User: The target is a YokE-like PH domain-containing protein from Oscillospiraceae.

Target sequence: MDEDEFAYLTFIGLHRFHSMSAHQRNFAYAVTNKRIIMAQMRSFRRTRMESVPLNAVLNLSFDNNDSIGIVKILLANDAICVGMSQESIDALSKRLTELLPVIQQYAQQLPTTES

Starting nanobody, numbered sequentially: QLQLVESGGGLVQAGGSMRLSCAASGFLFNAVLGWHRQAPGKQRELVAKIRGGTTYYDDSVKGRFTISRDNTKNTVYLQMNSLKVEDTAVYYCAAWFNLKGGRLSYWGQGTQVTVSS

Backbone model:
């Protein structure tokens, strides 16, 4: 993470989840003041790491598919679905609701693409 | 997938007041939220917008309308005071994002505001 970057929260889930038989296995996620970081869960060896700038995230929403909770990270041309237990999604949703005012405060300081 | 739902419209006498609400689905971090209106036979026009603490109003509504946002519920409000017959229109809630590939906009279904003399 960058010098002035900090994480609001982290979570774990099944990356790009479609069903229990169609997903990219466990990733760790961090929502920071700059981006959402997504890292493949491995034995802490060199793994695939992706990120999307926070100002490119249209929303985060929650849903249900086959009794599994879904967090959807909505982008302009993509949607990243993350599967997790309903218990985990309830905890994440509660944490996000508590943090939303702080996250929004820092997000309004991010540059837009219309400079 | 991003959904916006307006409420609060209806019939009101000129000089009266009305408050519109718009609830957005999910958690929004960096959207511009606002209200547009469309009178019969006219083009849709921007009424007010808000991003963070910064607001903008069309000249025709300045001093009469107030836009505000409840950060904890992703809800935006339009308080309309001193209403005039010419304020009669369908009012649409909108969210938009200024992205590298262009502007992306989402719209509600609209709520009718009718101001009678």
């Amino acid at each position: 993470m960058d010098e002035d970057e900090f994480a609001y929260l982290t979570f774990i889930g099944l990356h790009r989840f479609h069903s229990m038989s169609a997903h990219q296995r466990n990733f760790a996620y961090a929502v920071t003041n700059k981006r959402i970081i997504m890292a493949q869960m491995r034995s802490f060896r060199r793994t695939r790491m992706e990120s999307v700038p926070l100002n490119a995230v249209l929303n985060l929403s929650f849903d249900n598919n086959d009794s599994i909770g879904i967090v959807k990270i909505l982008l302009a041309n993509d949607a990243i679905c993350v599967g997790m237990s309903q218990e985990s999604i309830d905890a994440l949703s509660k944490r996000l609701t508590e943090l939303l005012p702080v996250i929004q405060q820092y997000a309004q300081q991010l540059p837009t693409t219309e400079s | 997938q991003l959904q916006l739902v307006e409420s609060g419209g209806g019939l009101v006498q000129a000089g009266g007041s009305m408050r519109l609400s718009c609830a957005a689905s999910g958690f929004l971090f960096n959207a511009v939220l606002g209200w547009h209106r469309q009178a019969p036979g006219k083009q849709r026009e921007l009424v007010a917008k808000i991003r963070g603490g910064t607001t903008y109003y069309d000249d025709s509504v300045k001093g009469r309308f107030t836009i505000s946002r409840d950060n904890t519920k992703n809800t935006v409000y339009l308080q309309m005071n001193s209403l005039k017959v010419e304020d009669t229109a369908v009012y649409y809630c909108a969210a938009w994002f200024n992205l590298k590939g262009g502007r992306l906009s989402y719209w509600g279904q609209g709520t009718q505001v009718t101001v009678s003399s």

Expert: All structures and outcomes here are computed predictions, unconfirmed by experiment.

User: What does changing the nanobody's phenylalanine 27 to histidine do?

Expert: Phe27, in CDR1, pairs backbones with target Leu60 and packs against Phe62, Leu96, Thr97 and Leu100. Predicted affinity falls sharply. No reliable pose emerges, probably because histidine is too polar for this pocket.

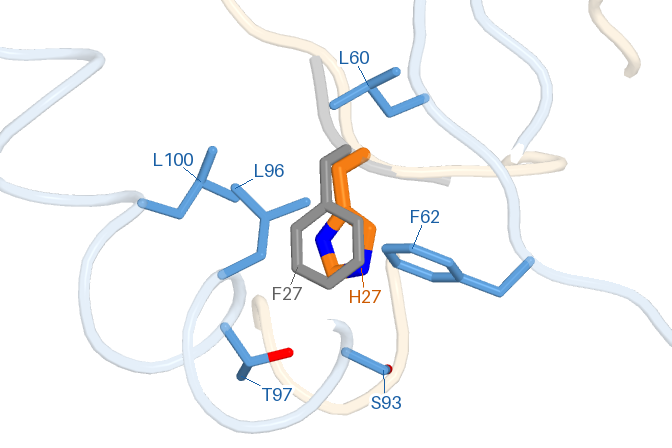
Phenylalanine 27 (gray) to histidine (orange), with target residues including Phe62 and Leu96 in blue. These views use one predicted model apiece and draw its polar contacts as dashes; only those that persist from model to model count as bonds in the text.

User: What about asparagine 98 to threonine with lysine 100 to arginine?

Expert: In CDR3, Asn98 contacts target Glu114, and Lys100 grazes target Thr113. Predicted affinity is essentially unchanged. Thr98 meets target Thr112 and hydrogen-bonds to Thr113, while Arg100 finds no steady partner, suggesting an even trade.

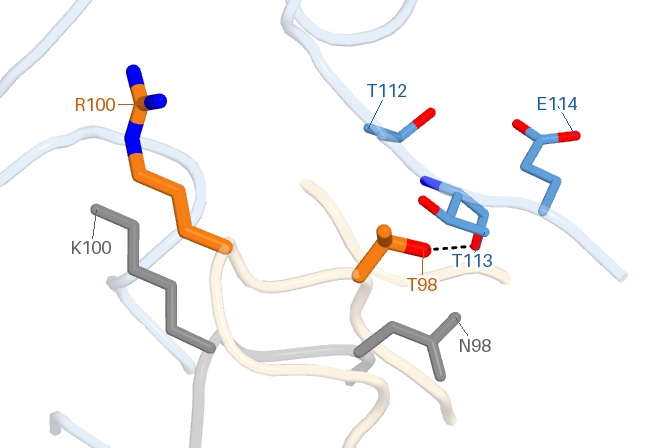
Asparagine 98 to threonine and lysine 100 to arginine, near target Thr112, Thr113 and Glu114.

User: And phenylalanine 29 to tryptophan with arginine 51 to valine?

Expert: Phe29, in CDR1, sits among target Leu54, Val57, Leu60, Leu100 and Ile103; Arg51, in CDR2, skims target Ala107, Gln108 and Thr112. Predicted affinity rises, making this the parent sequence. Trp29 also reaches target Gln104 and Ala107 and hydrogen-bonds to Leu54's backbone, while Val51 has no lasting contact. The larger ring may fill the pocket better, though this variant cannot separate the substitutions.

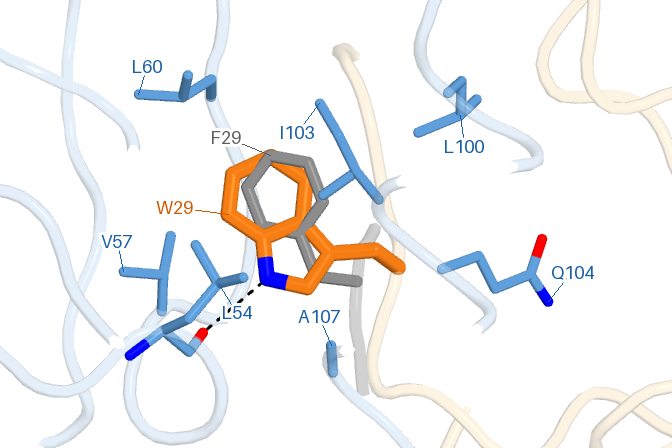
Phenylalanine 29 to tryptophan, among target Leu54, Leu60 and Ile103.

User: Glycine 101 to aspartate?

Expert: Gly101, in CDR3, brushes target Ser115. Predicted affinity holds level, and the parent sequence stays. Aspartate has no stable partner and presumably faces solvent.

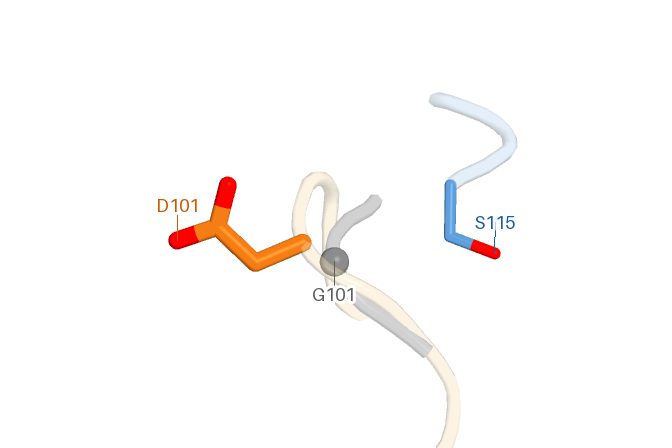
Glycine 101 to aspartate, near target Ser115.

User: How does phenylalanine 97 to histidine fare?

Expert: Phe97, in CDR3, rests on target Leu58. The substitution is predicted to weaken binding greatly. Histidine keeps that contact and bonds to Leu58's backbone, but binder Leu104 leaves Leu58. A hydrogen bond apparently cannot replace hydrophobic cover here.

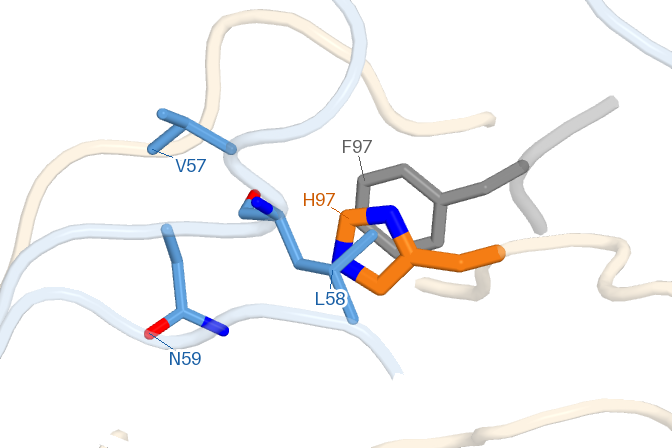
Phenylalanine 97 to histidine, beside target Leu58.

User: Glycine 26 to methionine with tryptophan 29 to leucine?

Expert: Gly26, in CDR1, skims target Asn59 to Ser61, while Trp29 fills its pocket. Predicted affinity decreases steeply, with no dependable pose. Leucine may underfill the pocket, or methionine may crowd the target strand.

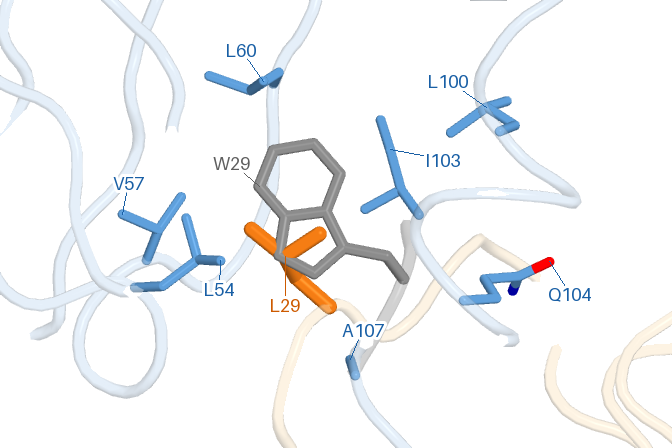
Tryptophan 29 to leucine, among target Leu54, Val57 and Ile103.

User: Asparagine 30 to threonine with phenylalanine 97 to threonine?

Expert: Asn30, in CDR1, bonds to the backbone of target Asn55, and Phe97 covers target Leu58. The pair is predicted to weaken binding severely. The pose is uncertain; threonine may be too small to cover Leu58, but either change could be responsible.

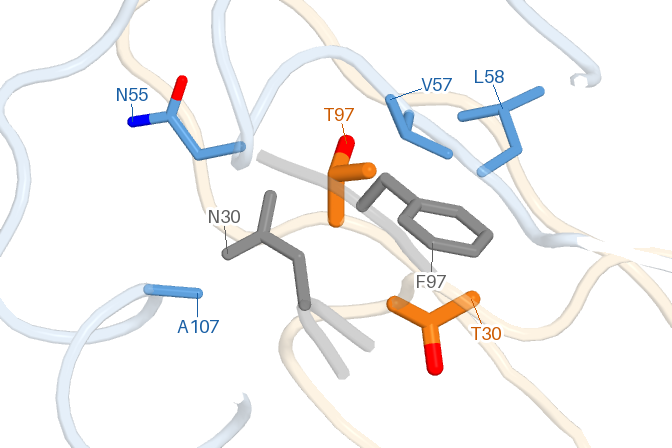
Asparagine 30 and phenylalanine 97 to threonine, overlaid on the earlier pose near target Asn55 and Leu58.

User: Tryptophan 29 to serine?

Expert: Trp29 spans the pocket from target Leu54 to Ala107. Predicted affinity falls drastically. No convincing complex forms, plausibly because small, polar serine leaves the pocket empty.

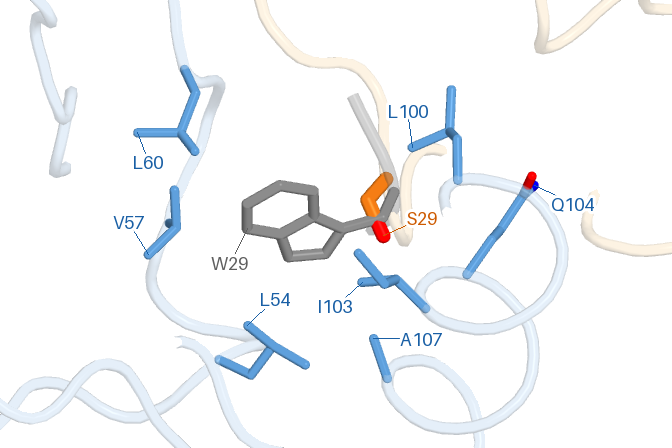
Tryptophan 29 to serine, overlaid on the earlier pose near target Leu54 and Ile103.

User: Phenylalanine 27 to isoleucine with asparagine 30 to phenylalanine?

Expert: Phe27 lies against target Phe62, and Asn30 bonds to target Asn55. Predicted affinity decreases greatly, leaving the pose unresolved. Branched isoleucine may fit poorly, and phenylalanine's side chain cannot donate that hydrogen bond.

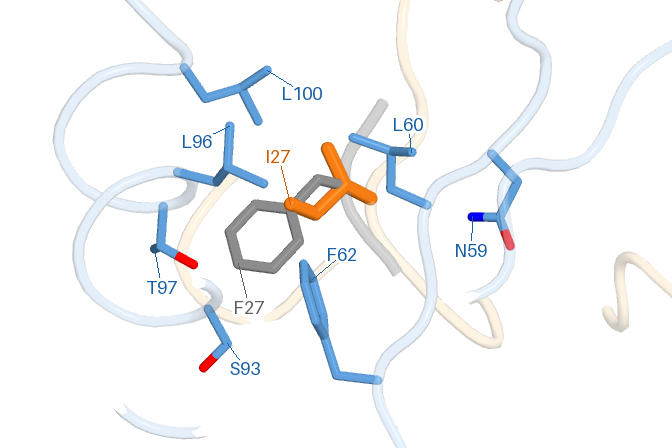
Phenylalanine 27 to isoleucine, near target Phe62 and Leu96.

User: What about phenylalanine 27 to methionine?

Expert: Phe27 touches target Phe62, Leu96, Thr97 and Leu100. Predicted affinity falls. Methionine keeps these partners, but binder Ser25 and Leu28 lose contacts with target Asn59. A flexible chain may brace the loop less well than a ring.

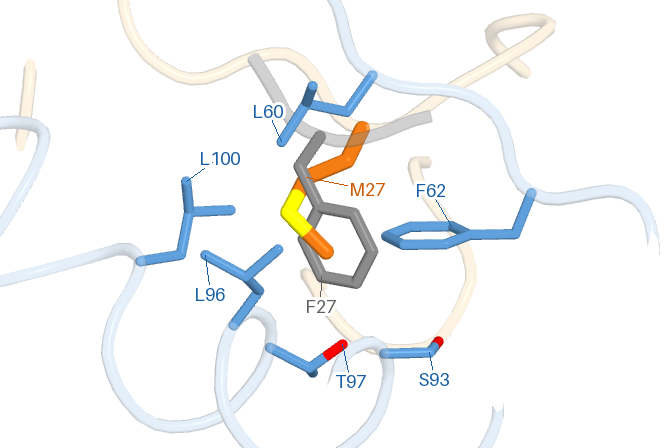
Phenylalanine 27 to methionine, near target Phe62 and Leu100.

User: Tryptophan 29 to valine with lysine 100 to tyrosine?

Expert: Trp29 occupies its pocket, and in this parent sequence Lys100 pairs backbones with target Thr113 and touches Glu114. Predicted affinity falls steeply. The nanobody cannot be placed reliably; valine is probably too small, though tyrosine may contribute.

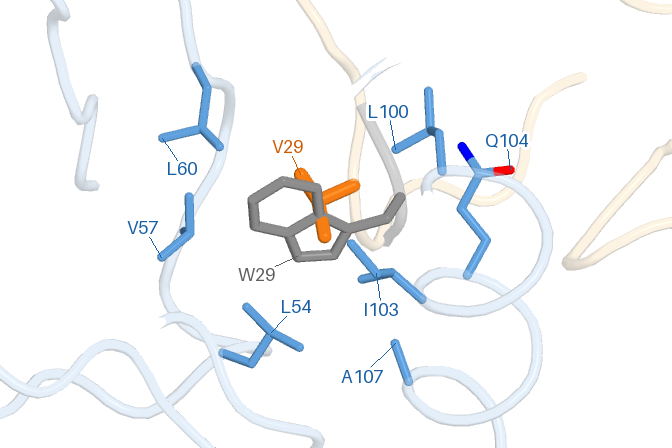
Tryptophan 29 to valine, among target Val57, Leu60 and Ile103.

User: And tryptophan 29 to tyrosine?

Expert: Trp29 combines broad packing with its bond to target Leu54. Tyrosine is predicted to weaken binding greatly, yielding no trustworthy pose. Since phenylalanine fits here, the hydroxyl may be poorly placed among nonpolar side chains.

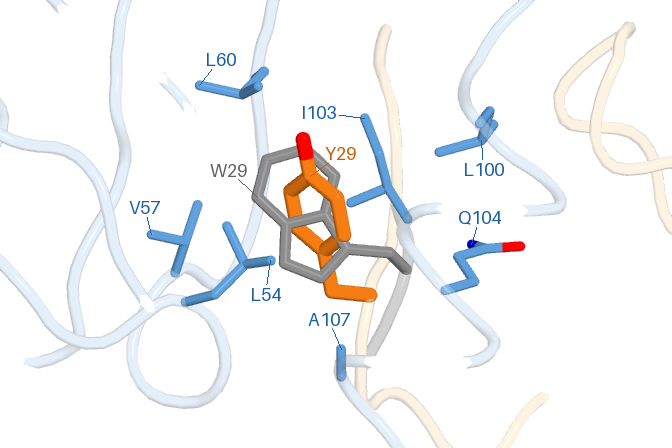
Tryptophan 29 to tyrosine, among target Leu54, Leu60 and Leu100.

User: Valine 51 back to arginine?

Expert: Val51 has no consistent target contact. Predicted affinity increases, and this becomes the parent sequence. Arg51 only grazes target Gln108, which explains little, though framework Leu2 and Thr72 gain contacts with target Asn59 and Thr97. Only Trp29 now differs from the start, so it accounts for the earlier gain.

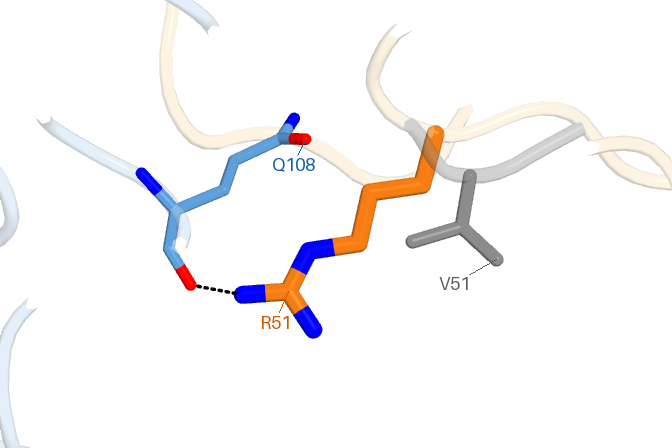
Valine 51 to arginine, near target Gln108.

User: Tryptophan 29 to phenylalanine with asparagine 98 to histidine?

Expert: Trp29 bonds to target Leu54 and here reaches Ile36 and Gln104; Asn98 brushes target Thr112. Predicted affinity decreases. Phe29 stays in the pocket without that bond or reach, a likelier cause than His98, which merely skims target Glu114.

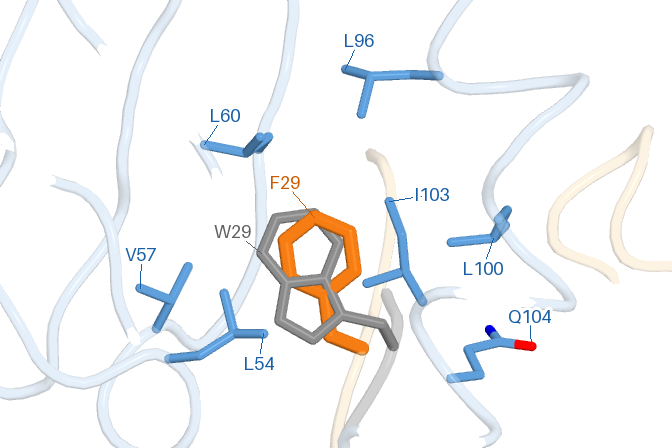
Tryptophan 29 to phenylalanine, among target Leu54, Leu96 and Gln104.

User: Leucine 28 to isoleucine with arginine 51 to tyrosine?

Expert: Leu28, in CDR1, contacts target Asn59 and bonds through its backbone to Gln104; Arg51 grazes target Gln108. The pair is predicted to strengthen binding and becomes the parent sequence. Ile28 makes only light contact, whereas Tyr51 lies against target Gln108 and binder Leu2 reaches target Leu58. The added packing may help, but neither substitution is isolated.

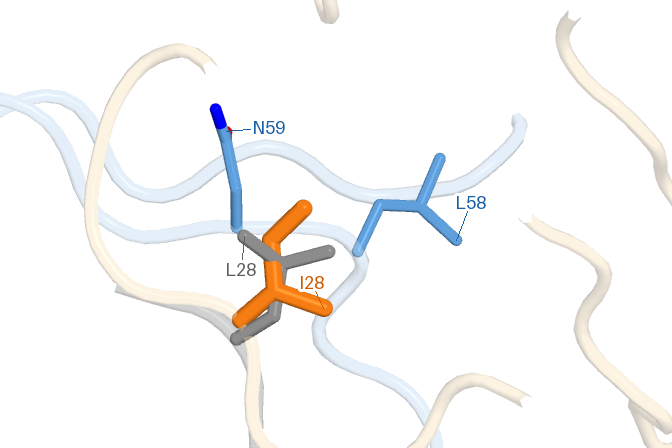
Leucine 28 to isoleucine, beside target Leu58 and Asn59.

User: Phenylalanine 27 to tyrosine with phenylalanine 97 to proline?

Expert: Phe27 fills the pocket at target Phe62, and Phe97 covers target Leu58. Predicted affinity falls sharply. Tyr27 adds hydrogen bonds to target Ser93 and Thr97, and Pro97 still touches Leu58. Burying the hydroxyl may cost more than those bonds repay, or proline may distort CDR3.

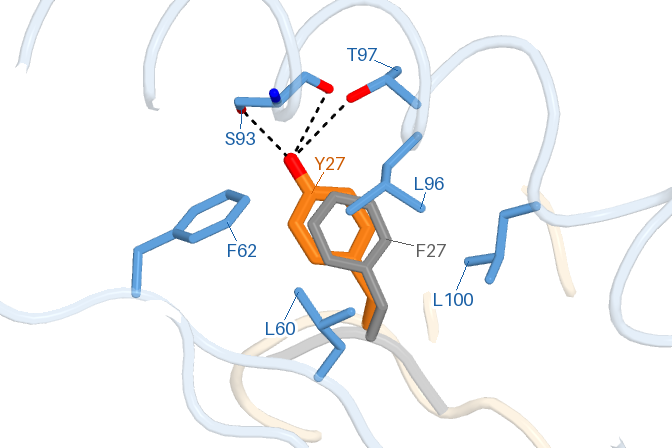
Phenylalanine 27 to tyrosine, near target Phe62, Ser93 and Thr97.

User: Asparagine 30 to methionine with glycine 52 to proline?

Expert: Asn30 bonds to target Asn55 and touches Ala107; Gly52, in CDR2, brushes target Gln108. Predicted affinity decreases greatly. Met30 keeps the packing without the bond, and Pro52 presses on Gln108. The lost bond or a strained CDR2 could explain it.

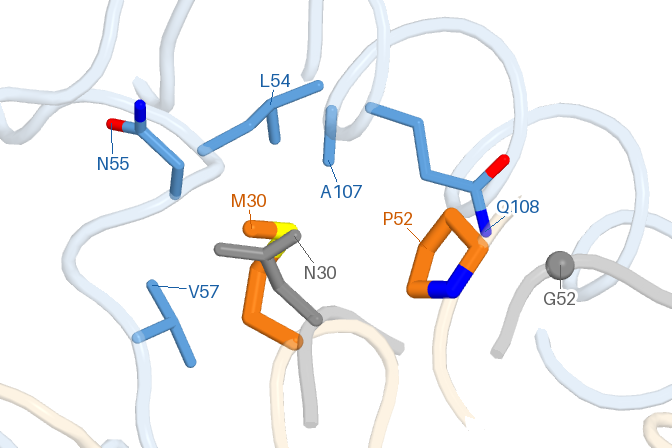
Asparagine 30 to methionine and glycine 52 to proline, near target Asn55, Ala107 and Gln108.

User: Tryptophan 29 to leucine with tyrosine 51 to glycine?

Expert: Trp29 bridges target Leu60 and the helix bearing Ile103, and Tyr51 meets target Gln108. This variant is predicted to weaken binding. Leu29 contacts only target Leu54 and Leu60, and Gly51 hardly reaches Gln108, so lost packing is the likely cause.

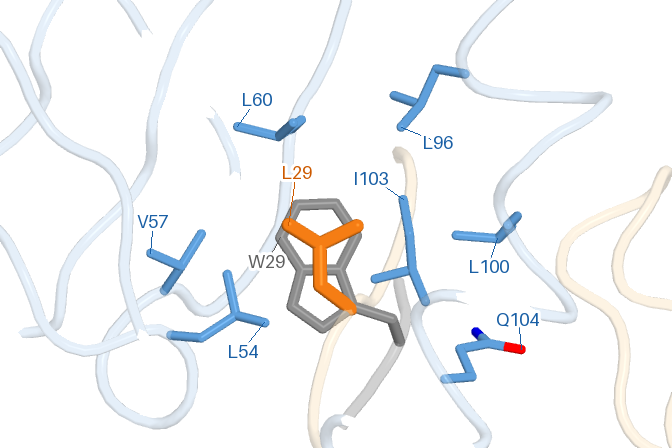
Tryptophan 29 to leucine, among target Leu54, Leu60 and Ile103.

User: Tryptophan 29 to glutamine with glycine 52 to glutamine?

Expert: Trp29 sits in its pocket, bonded to target Leu54, and Gly52 skims target Gln108. Predicted affinity falls a long way, with no credible pose. Gln29 could donate a hydrogen bond but probably lacks the nonpolar bulk; Gln52's share is unknown.

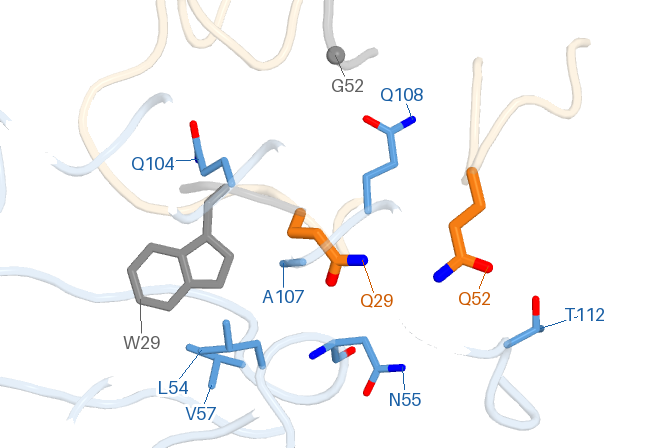
Tryptophan 29 and glycine 52 to glutamine, near target Leu54, Gln104 and Gln108.

User: Which variant ranks highest, and what does this target want?

Expert: The best carries leucine 28 to isoleucine, phenylalanine 29 to tryptophan and arginine 51 to tyrosine. Its interface is confidently modelled, with predicted affinity far above the start.

Final sequence: QLQLVESGGGLVQAGGSMRLSCAASGFIWNAVLGWHRQAPGKQRELVAKIYGGTTYYDDSVKGRFTISRDNTKNTVYLQMNSLKVEDTAVYYCAAWFNLKGGRLSYWGQGTQVTVSS

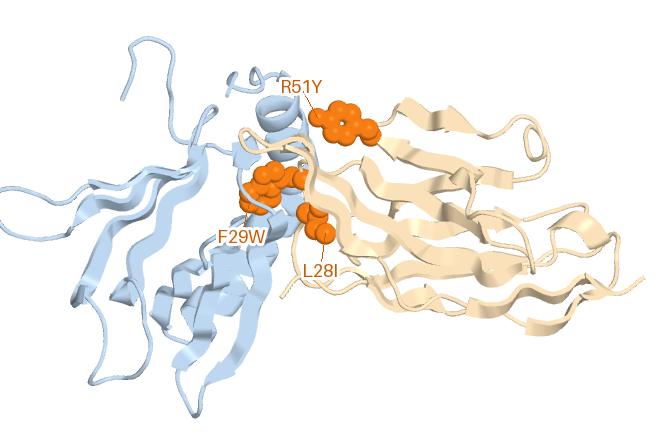
The final complex, with the target pale blue, the binder pale orange and side chains differing from the start as orange spheres.

The predictions favor two aromatic anchors in CDR1. Phenylalanine at 27 fills the pocket at target Phe62 and Leu96 while pairing backbones with Leu60. Tryptophan at 29 packs among target Val57, Leu60, Leu100 and Ile103 and bonds to Leu54's backbone.

Around these, they favor hydrophobic cover for target Leu58 from binder Phe97, alongside Leu2, Leu104 and Tyr106. Binder Asn30, bonded to target Asn55, and the Ile28 and Tyr51 pair also look useful, though that evidence comes from combined substitutions. Binder positions 98, 100 and 101 tolerate some change.

They disfavor smaller or more polar residues at 29, histidine at 27 or 97, and methionine at 27. Extra hydrogen bonds do not appear to make up for disturbed hydrophobic packing.